Target, the type IV secretion protein Rhs from Serratia: MVTPKGKSRKLSTGEITLSRYIYKNSIDYSRVMVHNGSYFPFGLQNEDTAVTPNGEIYFMPKRFKEDFSIANANDQHWFIHEMAHVW

Starting design, a 71-residue minibinder: SLREQFRLALAAARGEPSERTSRAFLAFIRRLGERGTDSARDLVIRSLAHPSEITAADERRLYEIYAEVAQ

This is the structural model for those sequences.
Amino acid sequence: MVTPKGKSRKLSTGEITLSRYIYKNSIDYSRVMVHNGSYFPFGLQNEDTAVTPNGEIYFMPKRFKEDFSIANANDQHWFIHEMAHVW
Amino acid sequence: SLREQFRLALAAARGEPSERTSRAFLAFIRRLGERGTDSARDLVIRSLAHPSEITAADERRLYEIYAEVAQ
């Protein structure tokens, strides 16, 4: 399962389980989309490239993962951080 | 130390955190989910989303929460 650049996916089951530790039922997880690509065409920075409009997270392709719940600790940490912007 | 790990994990949440501090953060999140109150989770979430809005009193409370759920 590969999300092409410029496309999006829903949260994985693992990503939802990880998020529930802190966010519980405060997020409608079924509405969250994770995009493989920039929301804006310019002005993006490392951490600021993760823009979360309307409950959708945009990662730059270099940092995008198909399932953050099985990624390294740094990526999982970043994912949980971006979910705070969804909240 | 626990205090140092907490400070590094929260401070690094907006940057490129190390493997060590990210592991500490993730362990904290899991314990927070298992043992934390709704108000404790709310404060932690606010510190992630709006770190510039966290007061000194908030920081003291965050440390207390971390210590309470760690042991």

The site on the target was mostly helical. One stretch supplied Leu18, Tyr21, Ile22 and Tyr23, and another supplied Ala73, Asn74, Gln76, His77, Ile80, His81, Ala84 and His85. Loops added Lys24, Asn72 and Trp87. The starting binder met this surface mainly with its second and third helices. All structures and effects on binding described here were computed, not measured.

## Design 1: alanine 13 to tyrosine

With alanine 13 changed to tyrosine, the binder was predicted to hold the target about as firmly as before. In helix 1, the alanine had grazed target His77 and His81, and the much larger ring merely brushed His77. The starting design remained the parent, the best design so far and the base for the next replacement.

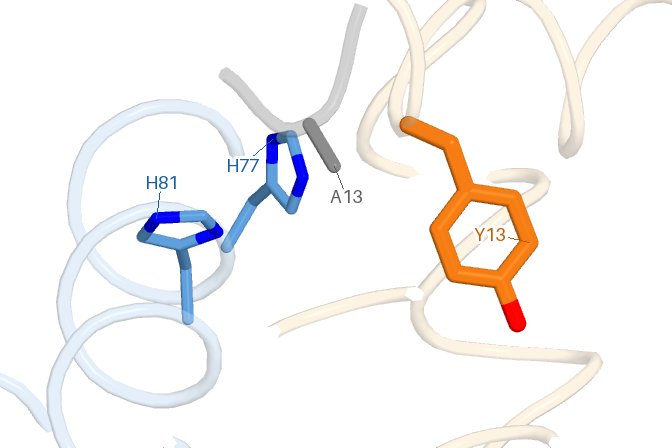
Alanine 13 (gray) to tyrosine (orange), with target His77 and His81 in blue. Throughout, dashed lines are the polar contacts of just the one model drawn; a bond that most other predictions lack is treated as absent in the text.

## Design 2: isoleucine 45 to alanine

Following replacement of isoleucine 45 with alanine, the complex showed improved predicted binding. From helix 3, the isoleucine had pressed against target Ile22, Tyr23, Ala84 and Trp87, whereas alanine kept only Tyr23 and Trp87. Binder Leu32 and Leu48 also lost packing, but binder Ile29 gained target Tyr21 and Ile80. Removing a branched side chain may have let helix 2 settle more comfortably. This design became the parent.

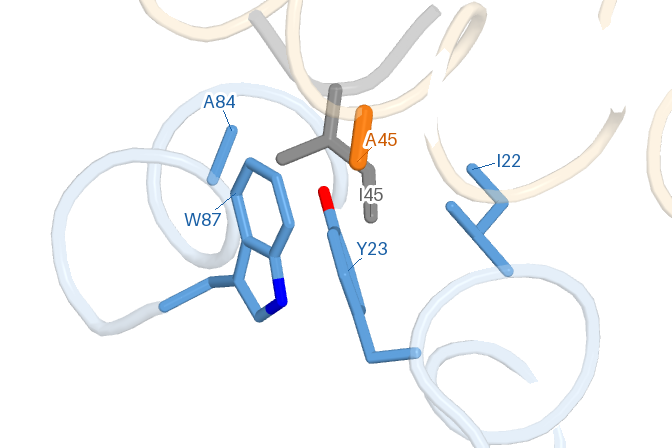
Isoleucine 45 to alanine, with target Ile22, Tyr23, Ala84 and Trp87.

## Design 3: alanine 70 to methionine

Modelled engagement of the target by the alanine 70 to methionine variant intensified. Neither residue, in helix 4, made lasting contact with the target. Binder Glu19 gained a hydrogen bond to the backbone of target Ala73, but the contacts did not show how that related to the replacement. Met70 was carried forward with Ala45.

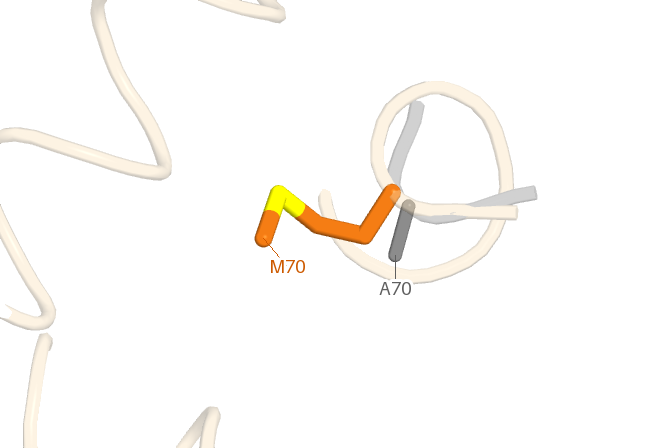
Alanine 70 to methionine, with no target residue near enough to draw.

## Design 4: serine 18 to threonine

The serine 18 to threonine variant was predicted to be about as good a binder as the parent. Both small hydroxyl residues only skimmed target Asn74 from a loop, so the extra methyl group apparently had little to act on. Serine stayed.

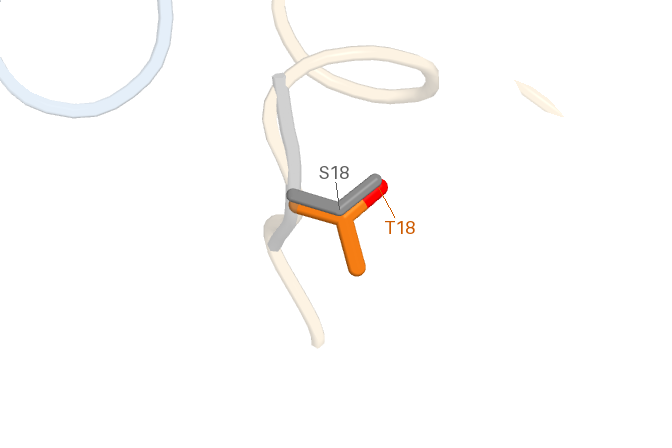
Serine 18 to threonine, with no target residue in drawing range.

## Design 5: aspartate 42 to arginine

With aspartate 42 changed to arginine, the binder's computed hold on the target was essentially as firm. In helix 3, aspartate had rested against target Trp87, which arginine hardly reached. Neither that packing nor the sign of the charge seemed decisive, and the parent was kept.

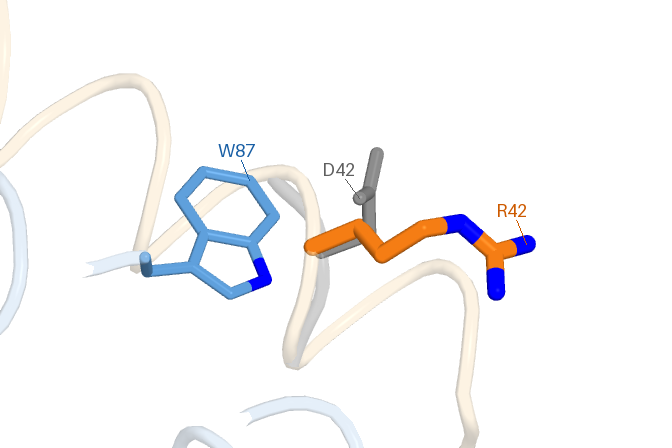
Aspartate 42 to arginine, beside target Trp87.

## Design 6: arginine 30 to lysine

After the change of arginine 30 to lysine, the complex showed practically unchanged predicted binding. Both long, positive side chains lay against target Tyr21 from helix 2, and their methylene groups probably served the ring equally well. Arginine was retained.

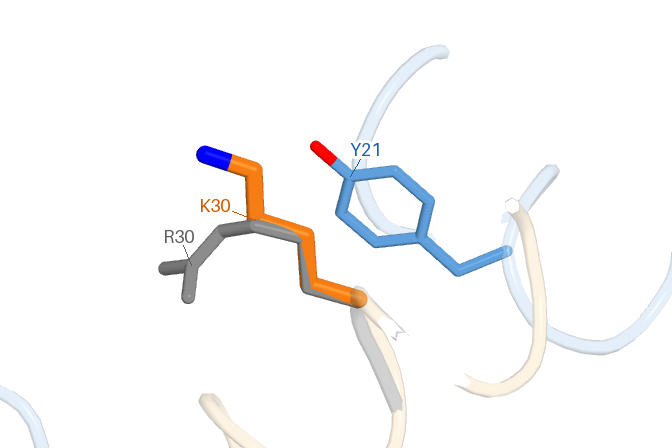
Arginine 30 to lysine, beside target Tyr21.

## Design 7: isoleucine 29 to phenylalanine

Predicted engagement by the isoleucine 29 to phenylalanine variant waned sharply. In helix 2, isoleucine had nestled among target Tyr21, Ile22 and Ile80. Phenylalanine kept these and reached target Leu18, while binder Leu32 and Ala45 regained target Ile22. More contacts evidently did not mean a better fit, perhaps because the rigid ring crowded this hydrophobic patch. The replacement was dropped.

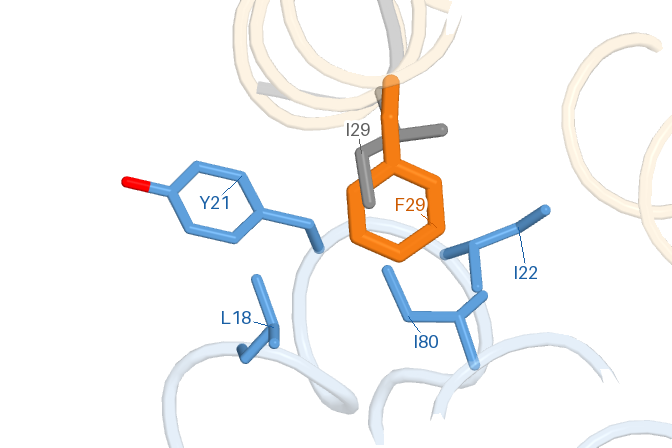
Isoleucine 29 to phenylalanine, with target Leu18, Tyr21, Ile22 and Ile80.

## Design 8: arginine 23 to glutamate

The arginine 23 to glutamate variant was computed to bind about as well as the parent, which stayed in place. With either charge, this helix 2 position made only glancing contact with target Ala73, whose methyl side chain offered no electrostatic partner.

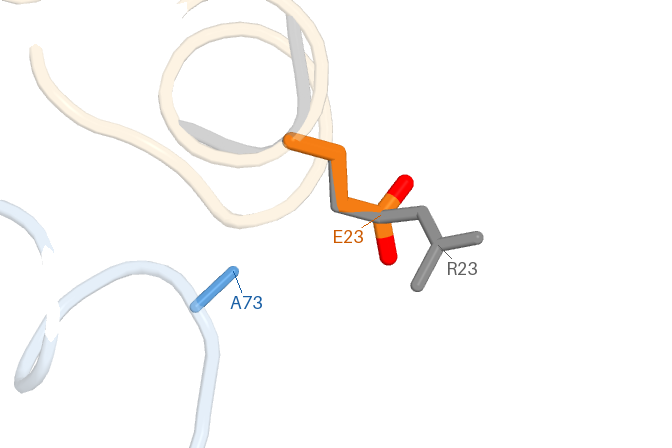
Arginine 23 to glutamate, near target Ala73.

## Design 9: arginine 23 to alanine

With arginine 23 changed to alanine, the binder was expected to hold the target roughly as firmly. Alanine, like arginine, scarcely met target Ala73, suggesting that length mattered as little here as charge. Arg23 stayed.

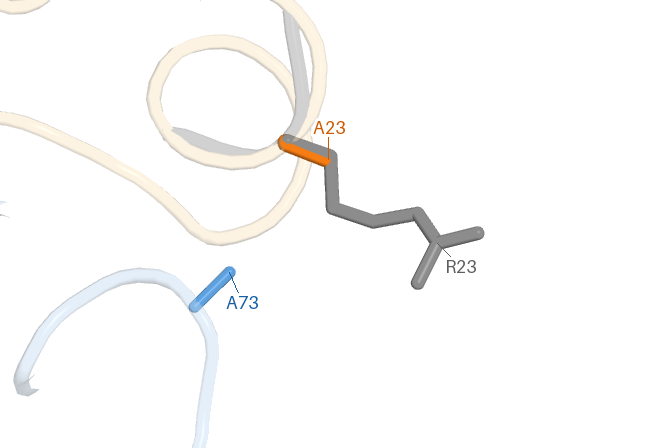
Arginine 23 to alanine, near target Ala73.

## Design 10: glutamate 19 to aspartate

Following the change of glutamate 19 to aspartate, modelled binding was much the same. The helix 2 glutamate had leaned on target Asn72 and Ala73 and hydrogen-bonded to the latter's backbone. The shorter aspartate only grazed Ala73, so those interactions were probably worth little. The parent was kept.

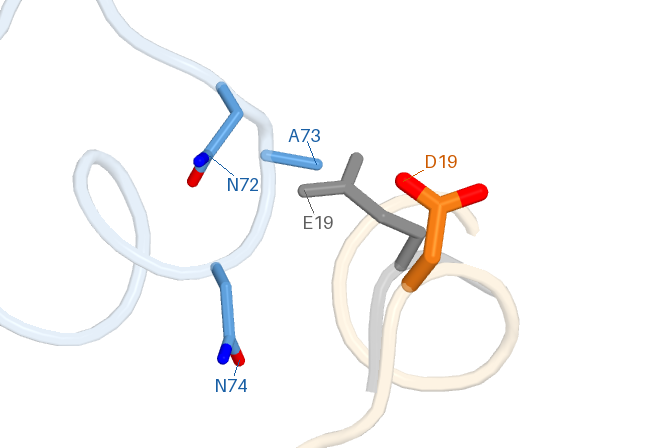
Glutamate 19 to aspartate, with target Asn72, Ala73 and Asn74.

## Design 11: glycine 33 to glutamate

Computed engagement by the glycine 33 to glutamate variant fell steeply. In helix 2, glycine's backbone had hydrogen-bonded to the backbone of target Tyr21 and to target Lys24. Glutamate exchanged these bonds for packing against Tyr21 and a salt bridge with Lys24, and binder Ile29, Arg30 and Val44 each lost some packing. Having no side chain likely allowed a close approach that the salt bridge could not make up for. Glycine was retained.

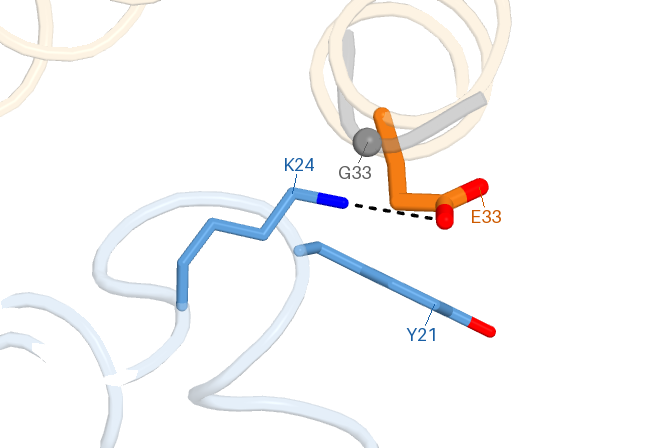
Glycine 33 to glutamate, with target Tyr21 and Lys24.

## Design 12: alanine 13 to isoleucine

The alanine 13 to isoleucine variant was a better predicted binder than the parent. Like alanine, and tyrosine earlier, isoleucine only brushed target His77. Binder Ala12 lost its packing against that histidine, and binder Val44 against target Ile22, so the contacts did not explain the gain. Ile13 joined Ala45 and Met70 in the parent.

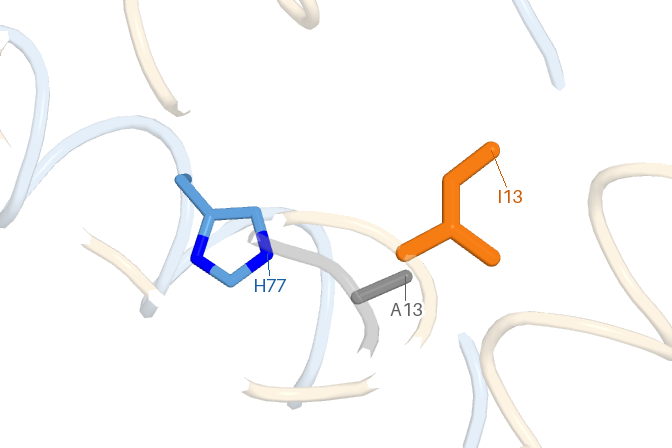
Alanine 13 to isoleucine, near target His77.

## Design 13: phenylalanine 25 to glutamine

With phenylalanine 25 changed to glutamine, the modelled binder held the target less firmly. The helix 2 ring had covered target His77 and Ile80, but glutamine kept only His77, and binder Ile29 lost target Tyr21. The polar amide was presumably a poor partner for Ile80, and added packing around target Ile22 did not compensate. Phenylalanine stayed.

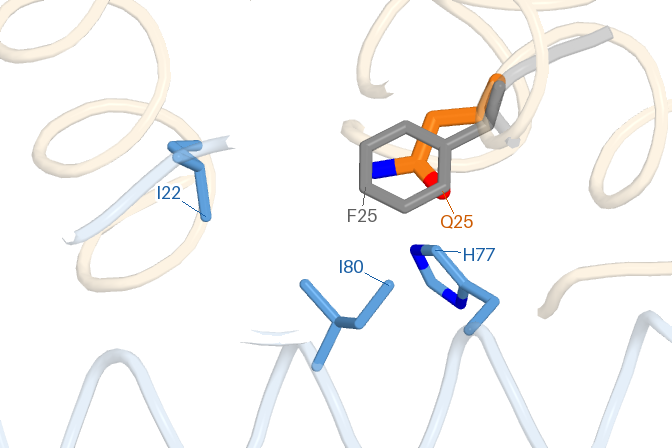
Phenylalanine 25 to glutamine, with target Ile22, His77 and Ile80.

## Design 14: serine 18 to proline

After the change of serine 18 to proline, the complex showed impaired predicted binding. Contact with target Asn74 remained marginal. Binder Glu19 lost its packing against target Ala73, although binder Ala12 and Ser22 gained contacts. Since threonine had been tolerated, proline's restricted backbone may have strained the loop leading into helix 2. It was not carried forward.

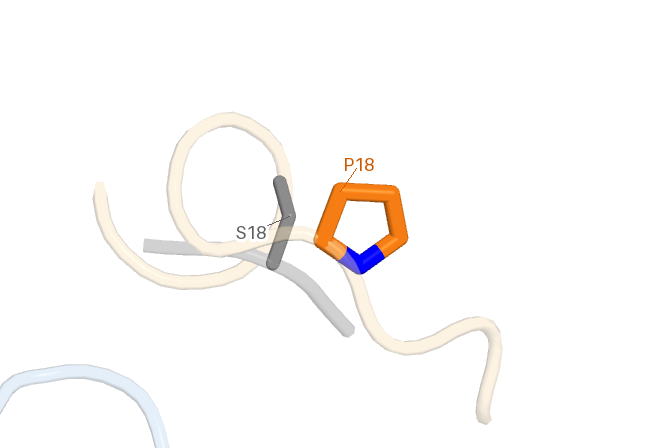
Serine 18 to proline, with no target residue close enough to show.

## Design 15: alanine 67 to arginine

Expected engagement by the alanine 67 to arginine variant persisted almost unchanged. Neither residue made steady contact from helix 4, so the added charge apparently found no partner on the target. Alanine was kept.

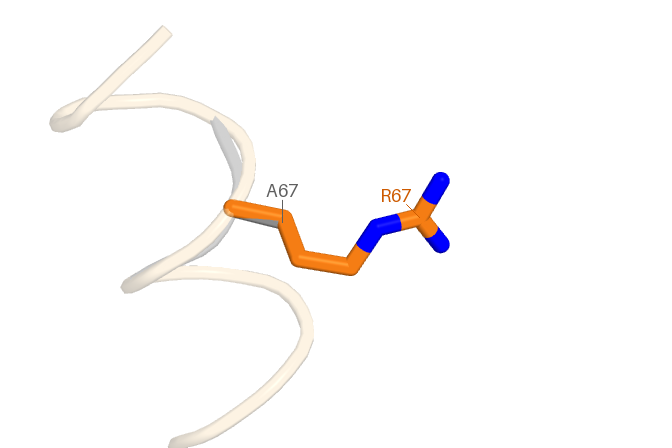
Alanine 67 to arginine, too far from the target for any of its residues to appear.

## Design 16: proline 17 to tyrosine

The proline 17 to tyrosine variant was predicted to be about as good a binder as the parent. The loop proline had skimmed target Asn74 and His77, whereas tyrosine lay against target His77 and Trp78. Binder Ser22 gained hydrogen bonds to Asn74 and His77, but binder Glu19 lost packing against target Ala73, and binder Leu48 its backbone hydrogen bond to target His81. Gains and losses may have cancelled, and proline stayed.

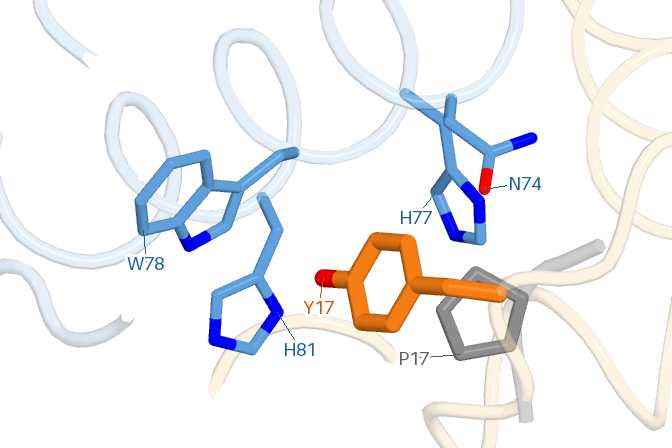
Proline 17 to tyrosine, with target Asn74, His77, Trp78 and His81.

## The best design and its interface

The best design combined isoleucine 45 to alanine, alanine 70 to methionine and alanine 13 to isoleucine. It was predicted to bind far better than the start, through a confidently modelled interface.

Its sequence: SLREQFRLALAAIRGEPSERTSRAFLAFIRRLGERGTDSARDLVARSLAHPSEITAADERRLYEIYAEVMQ

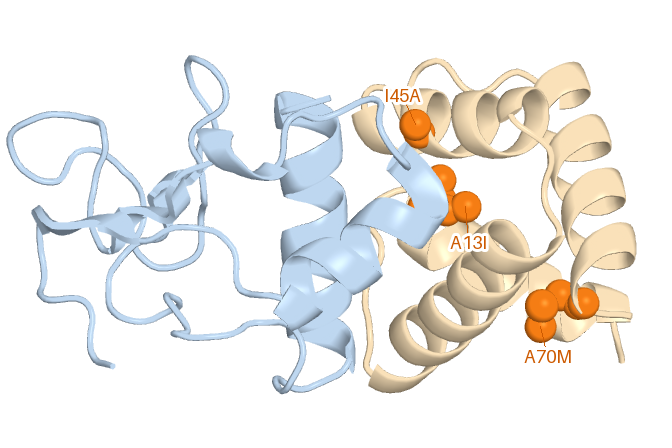
The final complex, with the target pale blue, the binder pale orange and side chains that differ from the start as orange spheres.

The predictions favored a closely fitted helix 2 on the binder. That meant an aromatic ring at position 25 over target His77 and Ile80, isoleucine at 29 against target Tyr21, Ile22 and Ile80, and glycine at 33 beside target Tyr21 and Lys24. Either arginine or lysine served at 30. In helix 3, they favored a small side chain at 45, facing target Tyr23 and Trp87. Binder Ala12, Ser22, Leu26, Arg41, Arg46 and Leu48 also contributed contacts but were never varied.

Ile13 and Met70 were favored in the binder for reasons the contacts left open, while positions 17, 19, 23, 42 and 67 were indifferent to the replacements tried. The predictions argued most strongly against phenylalanine at 29 and glutamate at 33, despite the new contacts each made, and also against glutamine at 25 and proline at 18.